# Designing a minibinder for a DRTGG domain-containing protein

The target is a DRTGG domain-containing protein from Desulfarculus sp.

Target sequence: MTLHQIVGHLEAEVLAYPEGLDRVVTHAQGSDLMSDVLAFSHPNCLLITGLANHQVIRTAEVAGLLGVVVVRSKRPAEAVILLAQECEVPLLSTRLGMFDACGTLFTHGIRGMSDLARPSHK

Starting binder sequence: SAAARRLRGITRFVRVAERDLRADPNPSIETLIVYALWARHLSEAVERLRSDPALRRRGRRAIRRLLAALAPHKGRNPQLDRIYDEVAAQ

Predicted complex (target, then binder):
Amino acid sequence: MTLHQIVGHLEAEVLAYPEGLDRVVTHAQGSDLMSDVLAFSHPNCLLITGLANHQVIRTAEVAGLLGVVVVRSKRPAEAVILLAQECEVPLLSTRLGMFDACGTLFTHGIRGMSDLARPSHK
Amino acid sequence: SAAARRLRGITRFVRVAERDLRADPNPSIETLIVYALWARHLSEAVERLRSDPALRRRGRRAIRRLLAALAPHKGRNPQLDRIYDEVAAQ
Repeated sequence: MTLHQIVGHLEAEVLAYPEGLDRVVTHAQGSDLMSDVLAFSHPNCLLITGLANHQVIRTAEVAGLLGVVVVRSKRPAEAVILLAQECEVPLLSTRLGMFDACGTLFTHGIRGMSDLARPSHK
Repeated sequence: SAAARRLRGITRFVRVAERDLRADPNPSIETLIVYALWARHLSEAVERLRSDPALRRRGRRAIRRLLAALAPHKGRNPQLDRIYDEVAAQ
């Protein structure tokens, strides 16, 4: 499923880096704790979060995430939107809450992180 | 080149973390763990520059700078310490 299709399913607004909407997403995670995202992330997943700060964008870039969805109509500051564009991170906003956003994507075939092979925890 | 662009990105993340830690003398435990995990992810990215030893050496120096910025906060949390020590041992 492409990010473009995900925008439709979540009734999302594209805030930054629309150039990345052809990216194919198979897995997603919902989290408000960036240390968990970094510790248990897998490249090529979508992040769904209630956070709207610079740290989210930097986390997405460092971890190689496919994009970020901010829930509950939260609007990041303009500087955060510009950072996402510069970092080539698609940034979406949805009215849905985290559970509803995650559930919507799951019913459309997006999987959670639990069925991915995990890197060694050394 | 792609390798040079990757290294510039790594260096940028280190500068961001250094700036944030310098500006806040008492960062939250979450912030410290995030930057320690940045160091782990970025160290892996540096090692993928194997085809260019000079860029890899510069990347390793950048990782050591990030560890140096975290070092004053060691002892504050077991997870921070484990991640720090893992990266420092590489």

All structures and binding effects described here come from computation, and none is an experimental measurement.

1. What happens with L37->K, at a position in the binder's second helix where leucine rests against the target's S35, L38 and A39? Result: Predicted affinity falls sharply, and the model cannot place the binder with confidence. The likely cause is that lysine brings a charge into a largely nonpolar patch, where shedding water is costly.

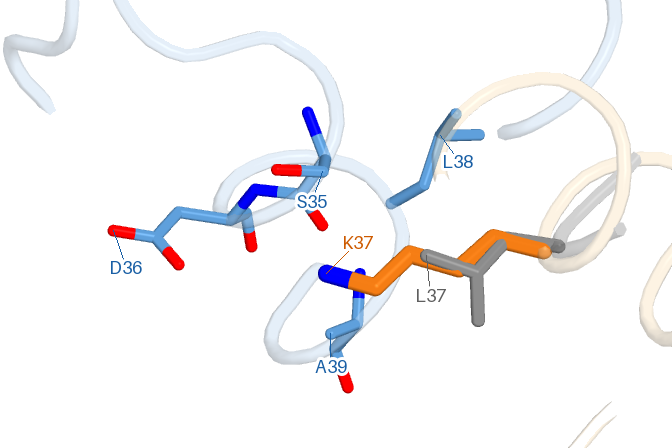
L37->K overlaid on the earlier design's pose near target S35, D36, L38 and A39, with the old side chain gray, the new one orange and target residues blue. Throughout, dashed lines are the polar contacts of just the one model drawn; a bond that most other predictions lack is treated as absent in the text.

2. How does H41->T fare, given that this histidine hydrogen-bonds to the backbone of target L38 and lies against L38, V62 and A63? Result: It comes out behind in the prediction. Threonine touches only target V62, and binder L37 loses contact with target A39. A small polar side chain probably covers too little of this surface.

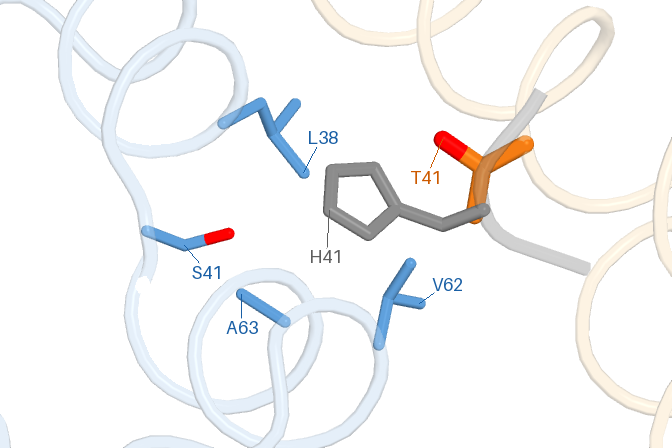
H41->T with target L38, S41, V62 and A63.

3. What does L37->M do to the leucine's site on target S35, L38 and A39? Result: Predicted affinity decreases. Methionine reaches the same residues, but binder V34 parts from target L38, and binder H41 from target A63. Being nonpolar is evidently not enough, and the more flexible chain may support its neighbors less well.

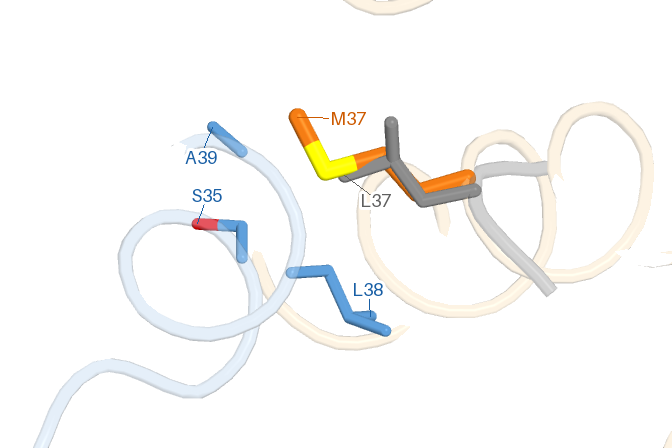
L37->M with target S35, L38 and A39.

4. What follows from H41->Q, which replaces the ring that meets target L38, V62 and A63 with an amide? Result: The predicted effect is negative. Glutamine touches target V62 and hydrogen-bonds to its backbone, but loses L38 and A63, while binder L37 again leaves target A39. The new bond apparently does not make up for the lost packing.

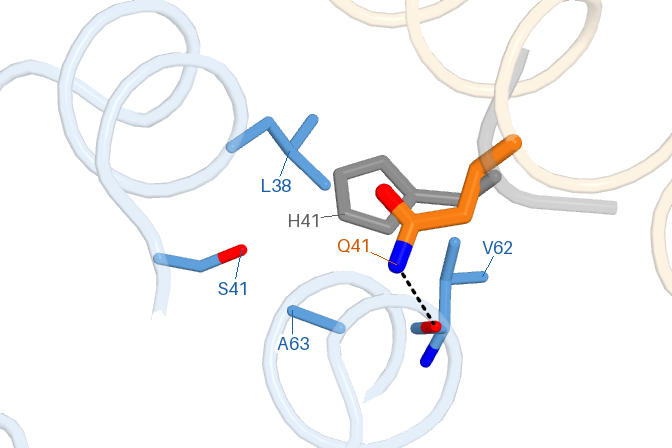
H41->Q with target L38, S41, V62 and A63.

5. What is the effect of W38->Y, where the binder's tryptophan sits against target L38, R58 and V62? Result: Predicted affinity rises, and this becomes the running best. Tyrosine keeps those partners, adds contact with target T59, and hydrogen-bonds to T59 and the backbone of Q55. An aromatic ring tipped with a hydroxyl seems to suit a site with both nonpolar and polar groups. The gain comes despite the loss of binder R12's salt bridge to target E61 and of some packing on target A39 and A63.

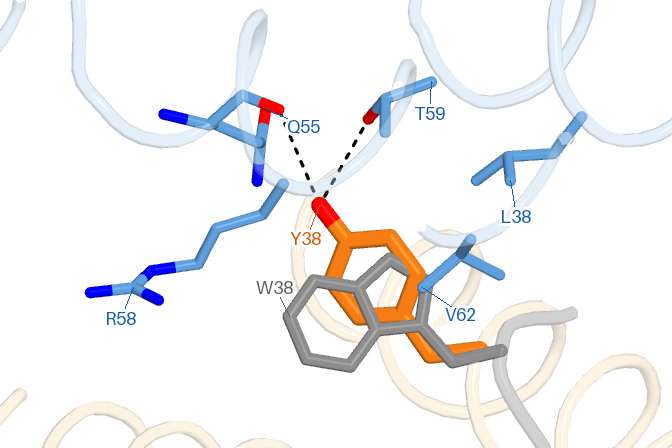
W38->Y with target L38, Q55, R58, T59 and V62.

6. How does the binder respond to E30->R/L37->A/Y38->N? Its E30 touches target L33 and hydrogen-bonds to S35 and the backbone of M34 and S35. Its L37 meets target S35 and L38, and Y38 fills the site around target T59. Result: There is a large predicted loss, with no reliable binding arrangement. Reversing a charge and shrinking both hydrophobic side chains could each do harm, and their shares cannot be separated.

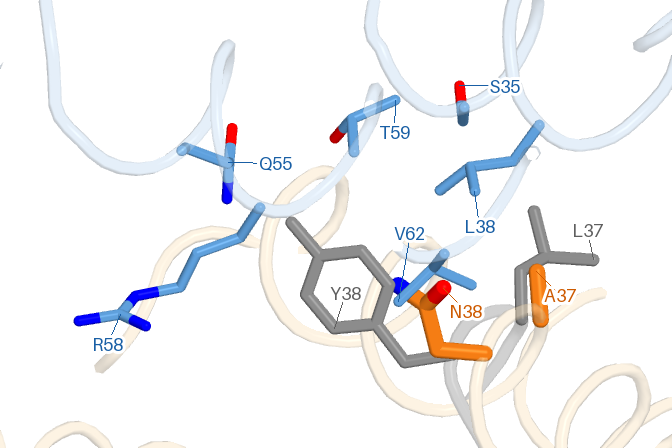
Y38->N and L37->A overlaid on the earlier design's pose, with target S35, L38, Q55, R58, T59 and V62.

7. What about F13->L/E30->F/L42->K? Binder F13, in the first helix, lies against target R58 and V62, E30 bonds to target M34 and S35, and L42 only grazes target V62. Result: Predicted affinity falls steeply, and the binder's placement becomes uncertain. Phenylalanine cannot reproduce the glutamate's hydrogen bonds, which makes it a plausible cause, though the other mutations may contribute.

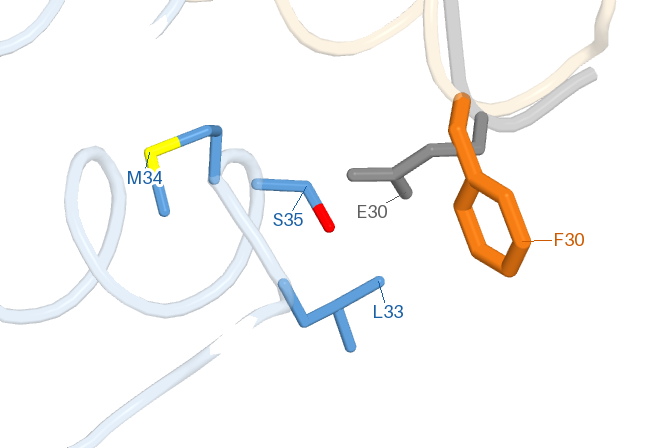
E30->F overlaid on the earlier design's pose, with target L33, M34 and S35.

8. What does L37->V bring, shortening the side chain that meets target S35 and L38? Result: The variant comes out behind in the prediction. Valine makes no lasting contact and the binder shifts, pulling its E30 away from target L33 and the backbone of M34 and S35. Binder R6 gains bonds to the backbone of target E61 and V62, while binder R5 approaches the like-charged target R23. Valine is probably too short to hold this part of the helix in place.

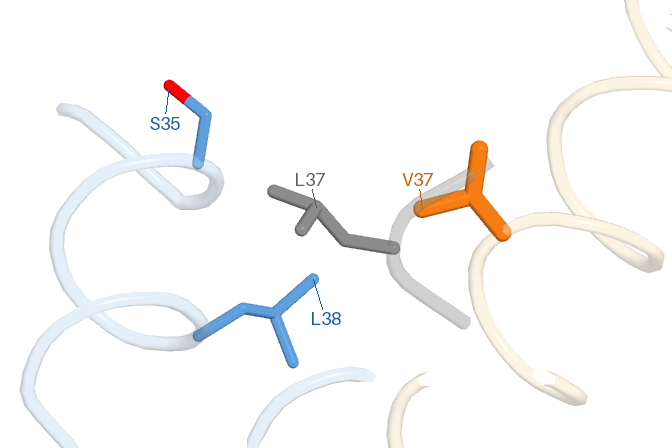
L37->V with target S35 and L38.

9. What comes of R40->A, at an arginine that only brushes target K122? Result: Predicted affinity increases, and the mutation joins Y38 in the running best. Alanine lightly touches target H121, and binder H41 regains contact with target A63. Removing a positive charge near a lysine may ease repulsion, and alanine also favors a helix, but such faint contacts leave the reason uncertain.

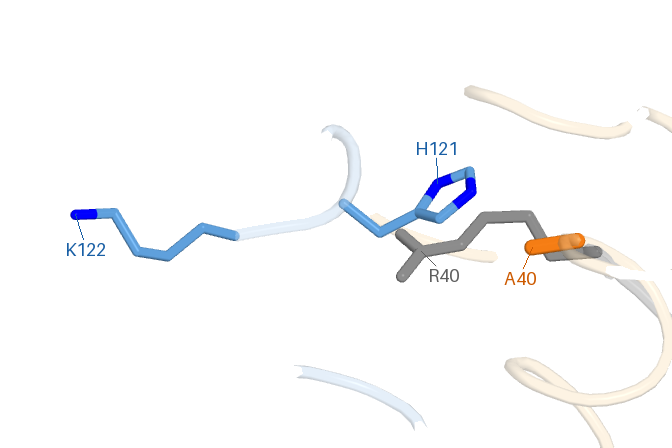
R40->A with target H121 and K122.

10. How does L37->F compare, with the leucine now touching target S35, L38 and A39? Result: Predicted affinity is essentially unchanged, so the running best keeps leucine. Phenylalanine meets the same residues, although binder H41 loses target A63. The patch appears to have room for a ring without rewarding the extra bulk.

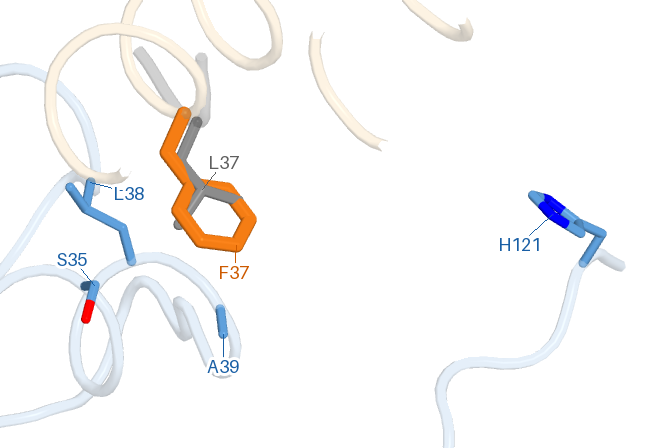
L37->F with target S35, L38, A39 and H121.

11. What happens with E30->P, where glutamate lies against target L33 and S35 and hydrogen-bonds to S35 and the backbone of M34 and S35? Result: The predicted effect is strongly negative. Proline has no stable contact with the target. Binder H41 gains packing on target L38 but loses A63, and binder I33 and V34 lose target S35 and L38, respectively. This single mutation suggests that the glutamate is an anchor, with its carboxylate accepting bonds from backbone NH groups, although proline may also alter the helix.

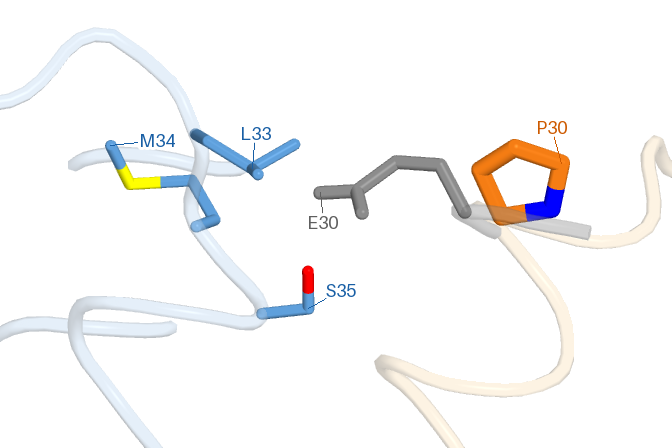
E30->P with target L33, M34 and S35.

12. What is the combined effect of F13->D/L37->F/H41->I? Binder F13 touches target R58 and V62, and L37 touches target S35, L38 and A39. Binder H41 meets target V62 and A63 and bonds to the backbone of L38. Result: This is a large predicted gain, and all three mutations enter the running best. D13 keeps its predecessor's partners and forms a salt bridge with target R58, despite lying near the negative E61. F37 covers target L38 and A39, and I41 touches V62. The first helix also engages more fully, with binder R6 bonding to the backbone of target V62, I10 resting on V62 and V16 on R58.

Since F37 alone is neutral, the gain probably involves D13, I41 or the combination. Isoleucine lacks the histidine's bond to target L38, as threonine and glutamine do, but its wholly nonpolar side chain may suit V62 better than theirs.

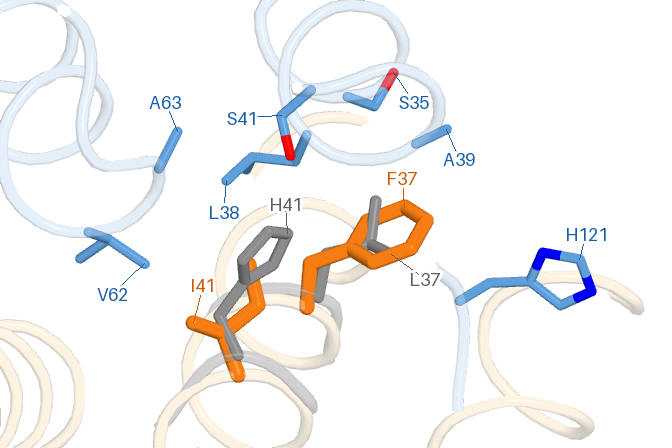
L37->F and H41->I with target S35, L38, A39, S41, V62, A63 and H121.

13. How does R15->Q/Y38->W/H73->Y fare? Binder R15 and H73 have no regular target partners, while Y38 touches target L38, R58, T59 and V62 and hydrogen-bonds to T59 and its backbone. Result: Predicted affinity decreases greatly. Q15 and Y73 stay off the target, and tryptophan loses all contact with T59. Binder R6 and I10 leave target V62, and D13 loses its packing on target R58. Round 5 points to the tryptophan as the likely cause, though indirect effects of the other mutations remain possible.

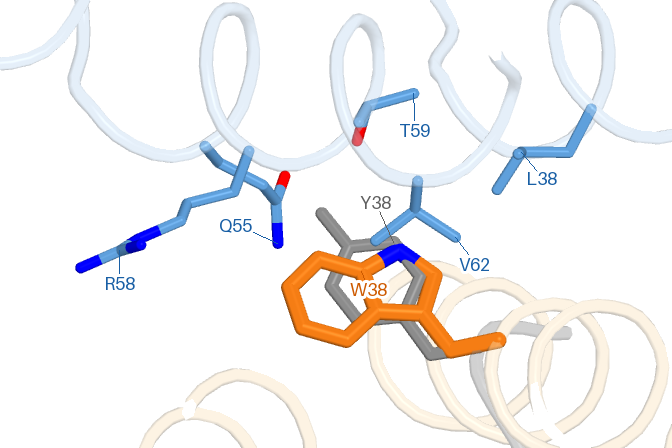
Y38->W with target L38, Q55, R58, T59 and V62.

14. What follows from E30->L/Y35->H/Y38->E? Binder E30 bonds to target M34 and S35, Y35 skims target Q55, and Y38 bonds to target T59 amid L38, R58 and V62. Result: The variant comes out far behind in the prediction, and no dependable complex emerges. Leucine cannot accept hydrogen bonds, and glutamate replaces a well-packed ring with a charge. Either could account for the loss, and the histidine's part is unknown.

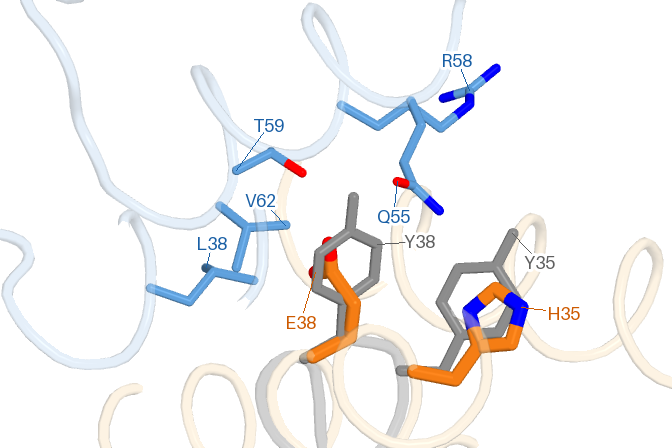
Y38->E and Y35->H overlaid on the earlier design's pose, with target L38, Q55, R58, T59 and V62.

15. What does E86->R do in the binder's fourth helix, where glutamate makes only glancing contact with target K122? Result: The predicted effect is about neutral, and the running best stands. Arginine finds no lasting partner, which suggests that this peripheral charge matters little.

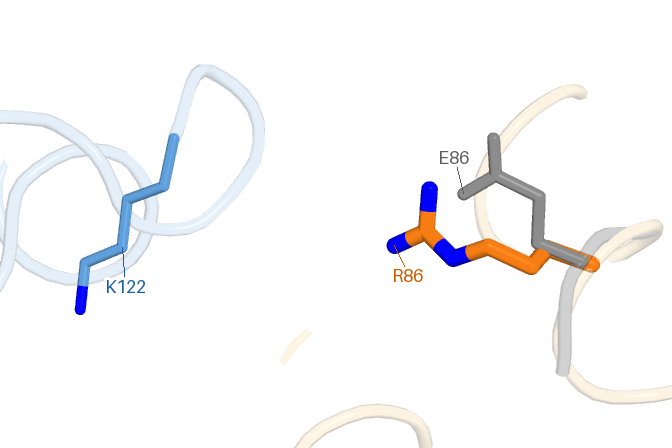
E86->R with target K122.

16. And E44->Q, which removes the charge from a binder residue just brushing target H121? Result: Predicted affinity falls a long way, and the model no longer settles on a pose. The faint original contact does not explain this. The charge might act at a distance or stabilize the binder's own fold.

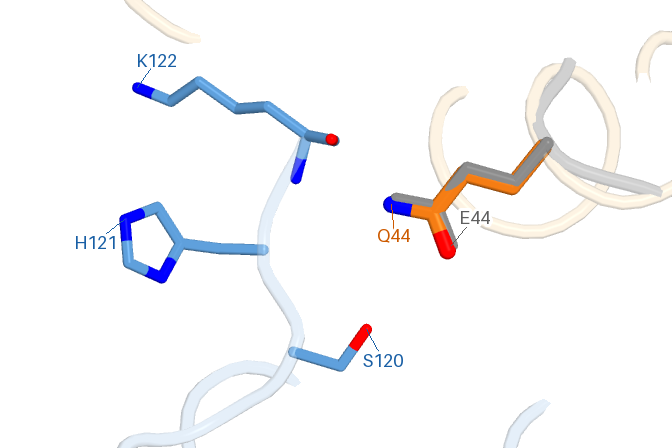
E44->Q overlaid on the earlier design's pose, with target S120, H121 and K122.

17. What is the effect of R12->E, given that this arginine forms a salt bridge with target E61 in the running best? Result: Predicted affinity stays about level, and the mutation is not kept. Glutamate gives up the bridge and only grazes target R58. The bridge seems dispensable, perhaps because water competes for it.

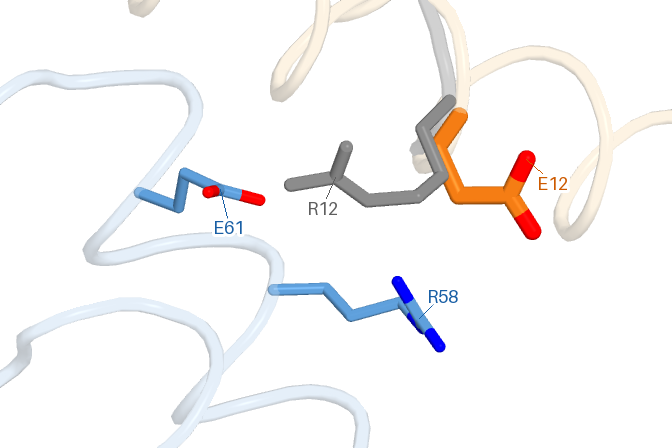
R12->E with target R58 and E61.

18. What happens with Y35->D/E44->S/E86->K, at binder positions that lightly touch target Q55, H121 and K122, respectively? Result: There is a predicted loss. D35 and S44 make no consistent contact, and K86 brushes target S120 and H121. Target R58 trades its salt bridge with binder D13 for one with binder D20. That exchange or the loss of E44's charge may be responsible, but no mutation is isolated here.

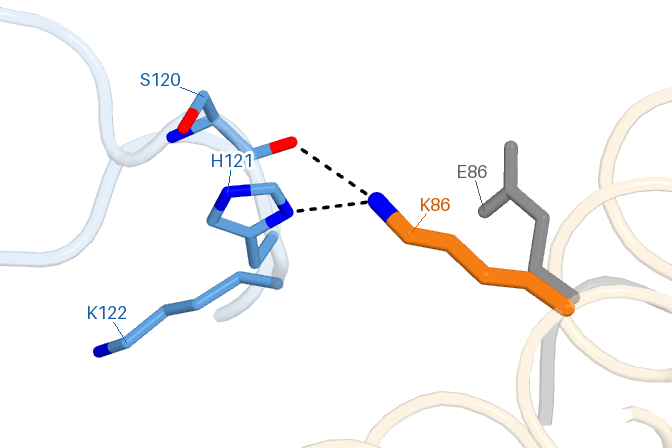
E86->K with target S120, H121 and K122.

The best design overall comes from round 12. It carries F13->D/L37->F/W38->Y/R40->A/H41->I, has a confidently modelled interface, and comes out far ahead of the starting binder in the prediction.

Final binder sequence: SAAARRLRGITRDVRVAERDLRADPNPSIETLIVYAFYAAILSEAVERLRSDPALRRRGRRAIRRLLAALAPHKGRNPQLDRIYDEVAAQ

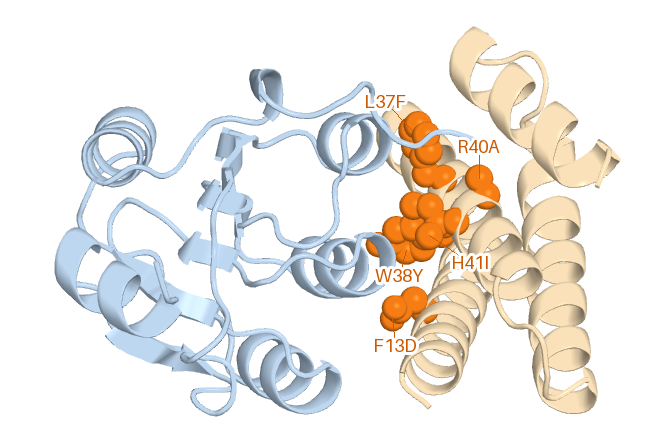
The whole final complex, with the target pale blue, the binder pale orange and the side chains that differ from the start shown as orange spheres.

The predictions favor a binder whose second helix carries most of the interface. They favor glutamate at position 30 to bond with target M34 and S35, and tyrosine at 38 to combine packing on target L38, R58 and V62 with hydrogen bonds to T59. Position 37 does best with leucine or phenylalanine against target L38 and A39, alongside binder I33 and V34, which stay unchanged throughout. Alanine is preferred to arginine at 40. Aspartate at 13, facing target R58, and isoleucine at 41, facing target V62, are supported only together and with F37. The charges at binder positions 12 and 86 can each be reversed with little predicted effect.

The predictions argue against lysine, methionine or valine at 37, tryptophan at 38, and threonine or glutamine at 41. Every variant that replaces binder E30 or E44 also falls behind, even though E44 hardly meets the target.